# Fitting a helical minibinder to a FluMu N-terminal domain

A proline sits in one of the strands of this site, its ring offering a small nonpolar knob for a binder to surround. The target is a Mu-like prophage FluMu N-terminal domain-containing protein from Eubacteriales, and the binder is a 64-residue, three-helix miniprotein.

Target sequence: MYIALRPVRIAGHDYRINDEIPDDCVTSHRLEATGFIKRIPSKAVSVPILGSDGSVSTVDLEPEDVKAALVFLQQTPANAAKSVPAITSQPLLDYLKLIDGRKAVQEAFNAPANGGGEDARSTK

Starting binder: QPSSPFYRFFRQFDKFFGAEDGKSFRELFENFAKSAIDALSEVLPPPEYERFVAALQRELRRFA

Co-folded model of the target and the binder:
């Protein structure tokens, strides 16, 4: 992704200073070289994960979601568990559910689905 | 500091050392390190960013 450093027209679209420009609109290196646009490192961070089947793969997290994961893992289990309902990023929720083995956290991730019942199989 | 604030985040990777595909993990972790160093410079306050990069570089040496 690029950001406009000066007013610029690209592919029939006008961009103001600080407007975001899609990568596919930029077909020439000259606009960056002359200081009209700048490439910004806003792409997702590919974080290694170990799947339940033992496979090694990655998950893509936005930089803010990586920051949020770092903060979450610094909290006590009780405080981290309390923050779970406030997390709106599904990629972040999926990542934390996978990697954070702390009991209170796992219970928080599972609580809405179970309704608090102790029966592993039940209708609501 | 007596313990790294990022300790728990980095210890999740300890289980990968026993995985069958450890070579793939090393490559993926190196790519993660490059992207994280770049991307997190804009979201972490500078003192916290420096601590993260130092911790990350220590973890990278474990794979050398």
């Amino acid at each position: 992704m690029y950001i406009a450093l000066r007013p610029v027209r690209i592919a029939g679209h006008d961009y103001r200073i600080n407007d975001e420009i899609p990568d596919d609109c930029v077909t020439s290196h000259r606009l960056e070289a002359t200081g009209f646009i700048k490439r910004i490192p806003s792409k997702a961070v590919s974080v290694p994960i170990l799947g339940s089947d033992g496979s090694v793969s990655t998950v893509d997290l936005e930089p803010e979601d990586v920051k949020a994961a770092l903060v979450f893992l610094q909290q006590t289990p009780a405080n981290a568990a309390k923050s779970v309902p406030a997390i709106t990023s599904q990629p972040l929720l999926d990542y934390l559910k996978l990697i954070d083995g702390r009991k209170a956290v796992q219970e928080a991730f599972n609580a809405p689905a179970n309704g608090g019942g102790e029966d592993a199989r039940s209708t609501k | 500091q007596p313990s790294s604030p990022f300790y728990r985040f980095f210890r999740q990777f300890d289980k990968f050392f026993g995985a069958e595909d450890g070579k793939s993990f090393r490559e993926l972790f190196e790519n993660f390190a490059k992207s994280a160093i770049d991307a997190l410079s804009e979201v972490l306050p500078p003192p916290e960013y420096e601590r993260f990069v130092a911790a990350l570089q220590r973890e990278l040496r474990r794979f050398a």

All structures here are computed, and every effect on binding comes from a prediction of the interface, with nothing measured.

The proline is target P48, and binder F13, F16, F25, L28, F29 and F32 gather around it. Beside the strands, the target's helices offer P63, V66, L70, L73, Y95 and I99. Each variant is built on the best design so far, the incumbent, and compared with it. Substitutions are always in the binder.

## The Y95 patch and the strand edge

The first variant makes Q to A at position 12 and A to S at position 19. In their presence, predicted binding is greatly diminished. Binder Q12, in helix 1, hydrogen-bonds to target Y95 and lies against I99, while A19, in a loop, only grazes target L50. Alanine cannot make that bond, but the variant has no reliable placement on the target, so the cause stays open.

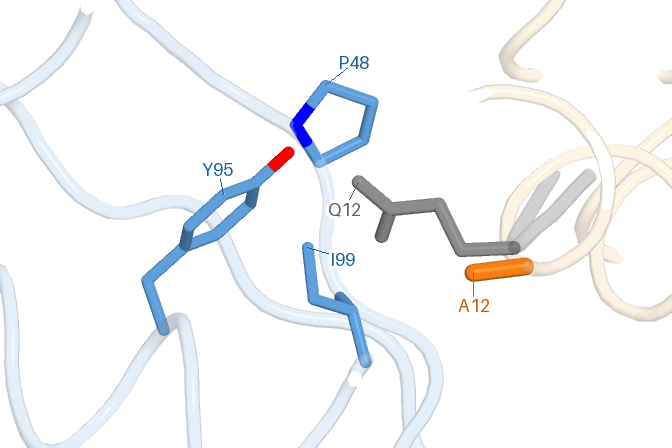
Q to A at position 12 near target P48, Y95 and I99, with the old side chain gray, the new one orange and target residues blue. In every panel, a dashed line is a polar contact in that particular model; the text counts only contacts that most of the models share.

After S to V at position 24 and S to Q at position 35, the binder is predicted to hold more tightly than the incumbent. Both lie in helix 2, where position 24 makes no lasting contact either way. S35 scarcely reaches target V45 and S46, whereas the longer Q35 rests on V45 and hydrogen-bonds to the S46 backbone. An amide suits a strand's exposed backbone and plausibly explains the gain, though it is not tested alone. Binder F9 loses contact with target Y95. Both substitutions are kept.

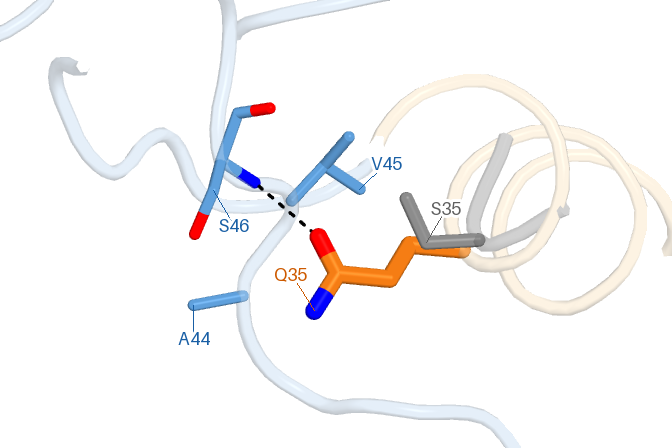
S to Q at position 35, with target A44, V45 and S46.

For Q to L at position 12 with L to W at position 28, the computed verdict is unfavorable. Leucine keeps the contact with target I99 but cannot hydrogen-bond to Y95. In helix 2, the tryptophan retains target T58 and trades P48 for V56. Binder F32 also loses target S46, while P5 gains a backbone hydrogen bond to target Q74. The large indole may shift the helix along the strands, but either substitution could be responsible.

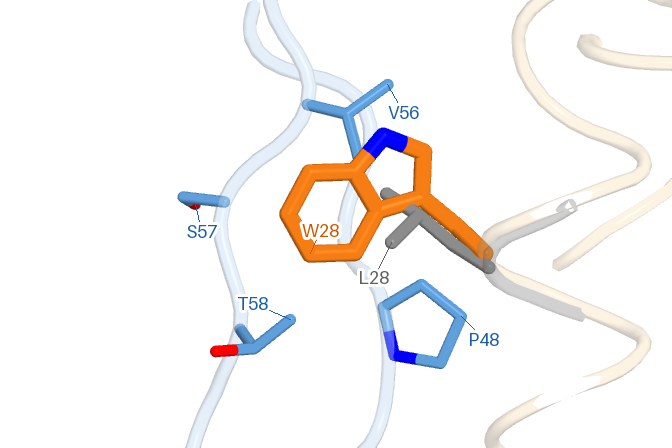
L to W at position 28, with target P48, V56, S57 and T58.

## Helix 2 and the flanking loops

The sequence containing R to K at position 8, L to I at 28, F to H at 32 and L to E at 44 is predicted to bind far more loosely. No dependable complex emerges, leaving only the old contacts to reason from. Binder R8 hydrogen-bonds to the backbone of target L73, L28 meets P48 and T58, F32 covers V45 through P48, and L44 lies along K67. Histidine is a smaller, more polar cover for that largely nonpolar strand, one of several possible costs.

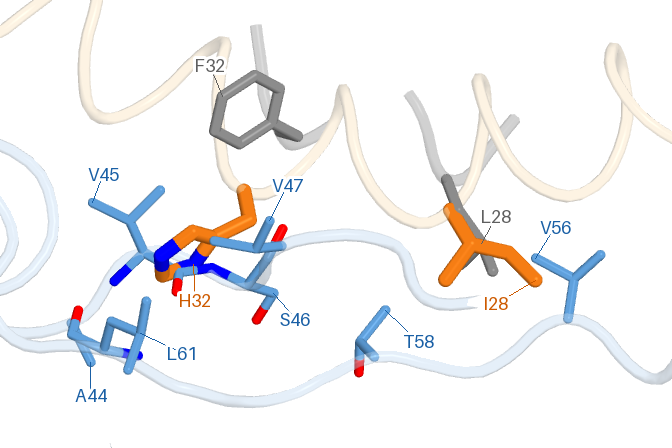
F to H at position 32 and L to I at 28, overlaid on the earlier pose, with target V45, S46, V47, V56 and T58.

With Q to L at position 35 and A to V at 36, the prediction is that binding is sharply down. Leucine cannot reproduce the bond from binder Q35 to the target S46 backbone. A36 only brushes target V45, and β-branched valine is less comfortable in a helix. Both are reasonable suspects, but the modelled complex is too uncertain to choose between them.

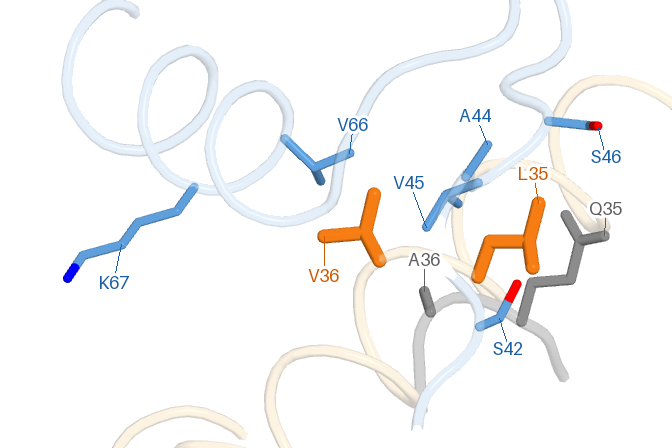
Q to L at position 35 and A to V at 36, overlaid on the earlier pose, with target A44, V45, S46 and V66.

In the presence of P to L at position 5 and L to N at 44, modelled binding is much weaker. Both are loop positions, with binder P5 against target Q74 and L44 against K67. Removing proline frees the backbone before helix 1, and asparagine offers less nonpolar surface to the lysine's aliphatic stem. Either might matter, although no trustworthy pose is available to check.

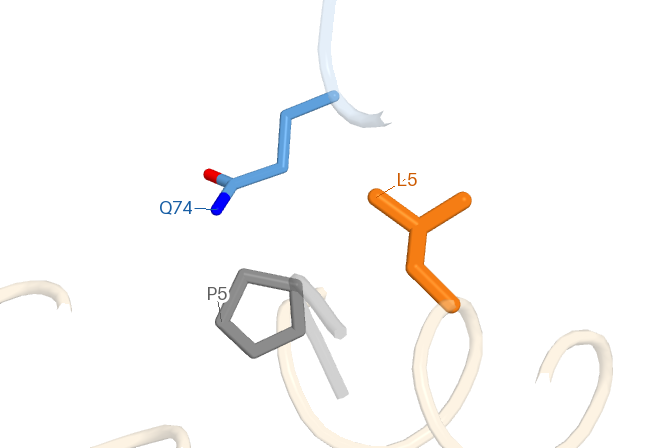
P to L at position 5, overlaid on the earlier pose, with target Q74.

After P to L at position 5, V to W at 24, Q to L at 35 and L to F at 40, the binder is expected to hold far more loosely than the incumbent. It finds no settled position. Two of these substitutions recur from earlier losses, and V24 has no steady target partner. Binder L40 fits against target P63 and V66, where a rigid phenyl ring might be too bulky.

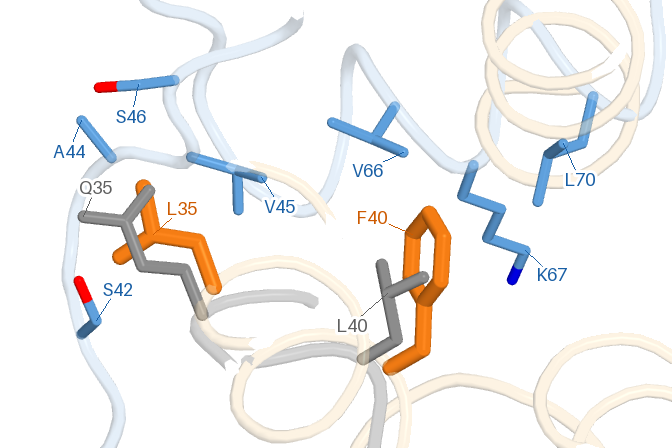
Q to L at position 35 and L to F at 40, overlaid on the earlier pose, with target V45, S46, V66, K67 and L70.

For L to F at position 28 with Q to L at 35, the predicted verdict is strongly unfavorable. Again the docking is unresolved. An aromatic ring replaces the leucine lying on target P48 and T58, and the amide facing target S46 disappears. Every variant carrying L35 has fared badly, which suggests the backbone bond is valuable, though L35 always comes with other changes.

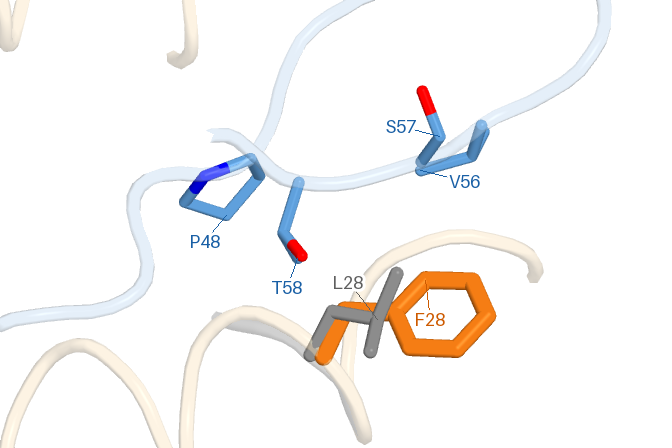
L to F at position 28, overlaid on the earlier pose, with target P48, V56, S57 and T58.

## Helix 1 and the surface around P48

The sequence containing F to L at position 16 and A to Y at 39 is predicted to bind much more weakly. Binder F16, in helix 1, covers target P48, I49 and L50, and leucine preserves its nonpolar character. A39, in helix 2, sits against target P63, where tyrosine would need much more room. Crowding is plausible, but there is no credible pose to show it.

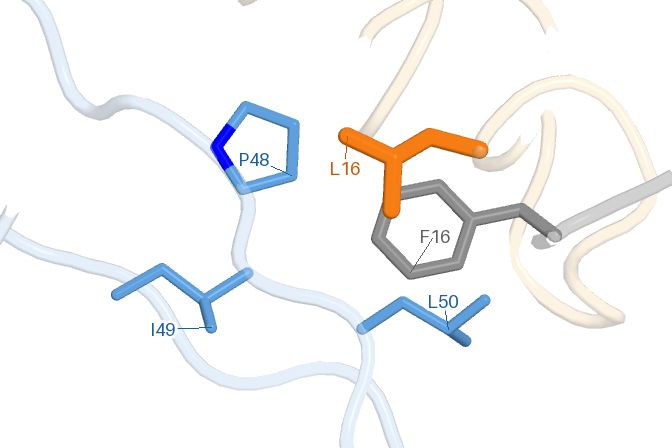
F to L at position 16, with target P48, I49 and L50.

With Q to A at position 12 and F to L at 16, predicted binding is up. A12 still touches target I99, without the hydrogen bond to Y95. L16 keeps target P48, I49 and L50 and adds V56. Binder F9 regains target Y95 and F13 picks up V47, as though the smaller side chains let helix 1 settle closer. Both substitutions are kept. Each has appeared in a badly losing pair, so context matters: the Y95 bond is dispensable here, and Y39 becomes the likelier culprit in the previous variant.

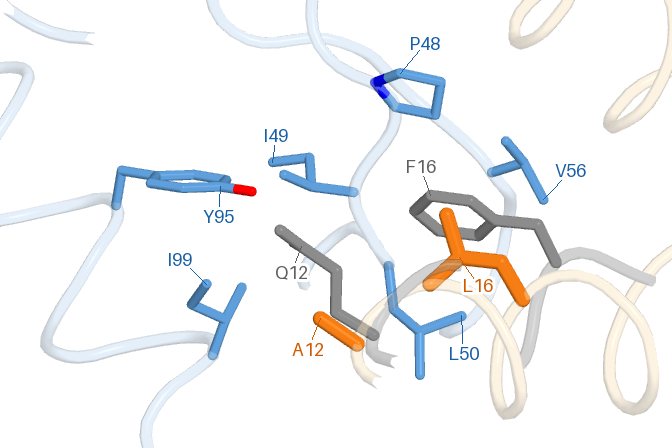
F to L at position 16 and Q to A at 12, with target P48, I49, L50, V56, Y95 and I99.

In the presence of F to V at position 13 and F to I at 29, computed binding falls steeply. Binder F13 lies on target V47 and P48, while F29 now only skims P48. Shorter, β-branched replacements could hollow out both the interface and the packing between the binder's helices. That remains an inference, since the variant cannot be placed with confidence.

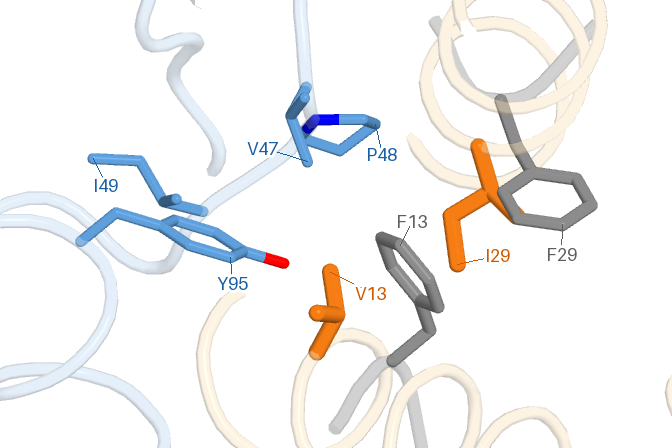
F to V at position 13 and F to I at 29, overlaid on the earlier pose, with target V47, P48, I49 and Y95.

After G to E at position 18, A to S at 19, E to D at 42 and F to Y at 63, the binder is predicted to grip more tightly than the incumbent. Binder positions 18, 42 and 63 make no steady target contact before or after. Position 19 goes from grazing target L50 and G54 to grazing L50 and V56. The clearer gains are elsewhere: binder D21 now rests on target V56 and hydrogen-bonds to its backbone, and L28 reaches target S57. The changes at the end of helix 1 may reposition the following loop, but none can be credited individually.

All four are kept. A12 and S19, the pair that lost at the outset, now coexist in the incumbent, a reversal the contacts do not explain.

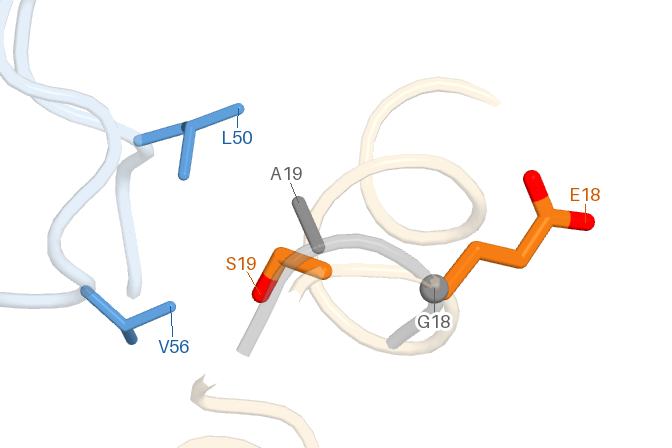
A to S at position 19 and G to E at 18, with target L50 and V56.

## The target's helical face

For F to Y at position 6, A to L at 12, D to E at 38 and F to L at 52, the modelled verdict is unfavorable. Binder positions 6 and 52 both stay on target L70, and 12 stays on I99. Position 38 loses a marginal touch on target K43, and binder F9 again parts from target Y95. Both variants with L12 lose ground, so a bulky side chain there may hold helix 1 away, though neither isolates it.

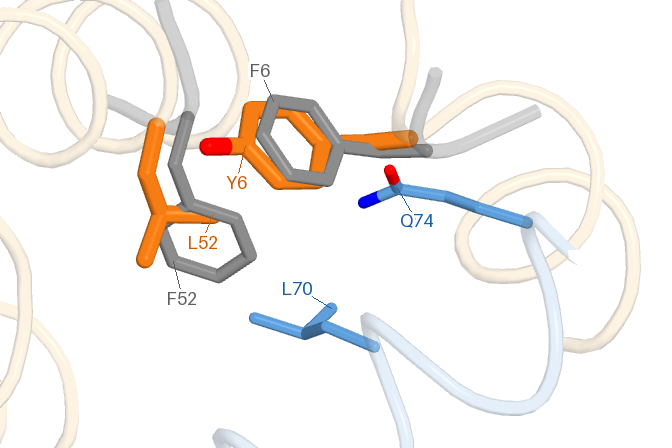
F to Y at position 6 and F to L at 52, with target L70 and Q74.

The sequence containing P to H at position 5, L to Y at 16, F to L at 29 and L to F at 40 is expected to bind far more loosely. No convincing arrangement is found. Tyrosine brings bulk and a hydroxyl to the nonpolar patch of target P48, I49, L50 and V56. Binder positions 5, 29 and 40 have also been changed in earlier heavy losses, so blame cannot be assigned.

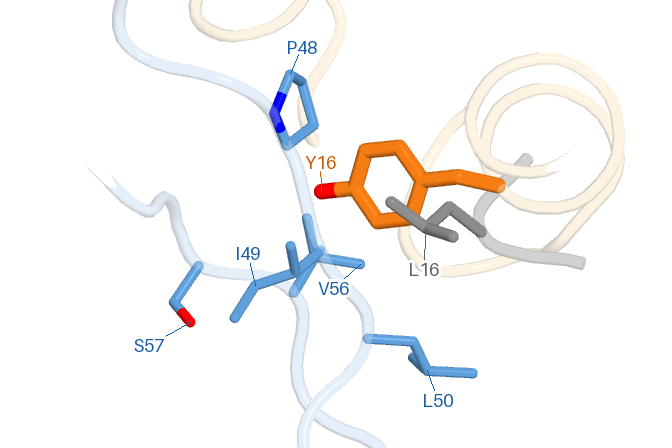
L to Y at position 16, overlaid on the earlier pose, with target P48, I49, L50, V56 and S57.

With R to W at position 8, F to I at 9, K to M at 15 and F to I at 52, predicted binding is far down. Removing binder R8 ends a close approach of like charges with target R102, but also replaces a side chain lying on L73. K15 touches target L50. Binder F9 spans target L70, L73 and Y95, and F52 also meets L70, so losing both rings may uncover that patch. The pose is too doubtful to confirm this.

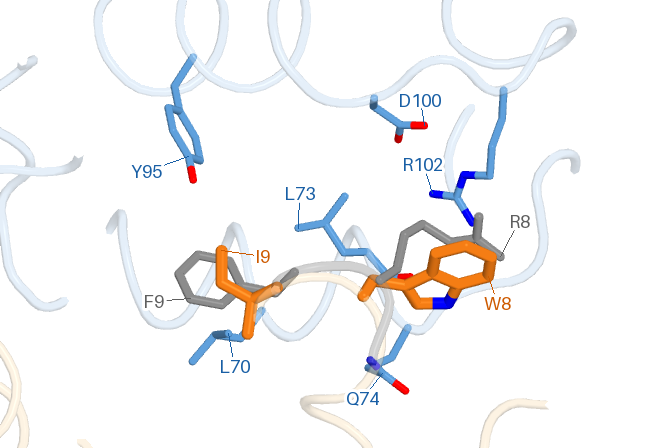
R to W at position 8 and F to I at 9, with target L70, L73, Q74, Y95 and R102.

In the presence of L to V at position 40 and E to K at 48, predicted binding is diminished. The shorter V40 keeps target V66 but no longer reaches P63, and binder L28 loses target S57. Binder position 48, in helix 3, hardly meets target Q74 with either charge. The lost reach at 40 is the simpler explanation, although the charge reversal may contribute.

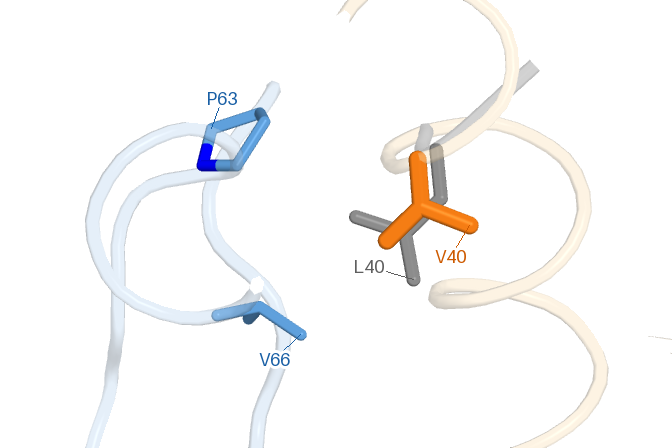
L to V at position 40, with target P63 and V66.

## What the target asks of a binder

The overall best is the twelfth variant, with a confidently modelled interface and predicted binding far better than the start. It carries A12, L16, E18, S19, V24, Q35, D42 and Y63.

Final binder: QPSSPFYRFFRAFDKLFESEDGKVFRELFENFAKQAIDALSDVLPPPEYERFVAALQRELRRYA

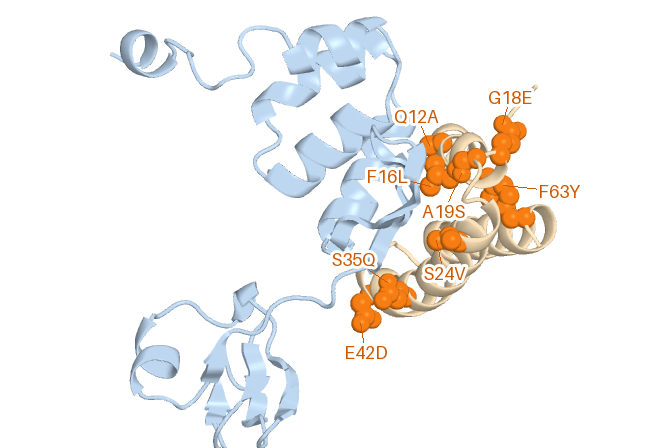
The whole final complex, target pale blue and binder pale orange, with side chains that differ from the start as orange spheres.

The predictions favor a nonpolar collar around target P48, made of binder F13, F25 and F32 with leucine at 16, and another leucine at 28 on target S57 and T58. They favor polar side chains that meet the strand backbone, Q35 at target S46 and D21 at target V56. On the helical face, they favor phenylalanines at 6, 9 and 52 around target L70, alanine at 12 by target I99, and A39, L40, V43 and L44 along target P63 to K67, with P5 retained beside target Q74.

The changes to avoid, judging by these predictions, are added bulk at 12, 28 and 39, a larger or smaller residue at 40, leucine at 35, polar residues at 32 and 44, and shrinking the phenylalanines at 9, 13, 29 and 52. Every variant combines substitutions, so these preferences are inferred from groups and may shift with the surrounding sequence.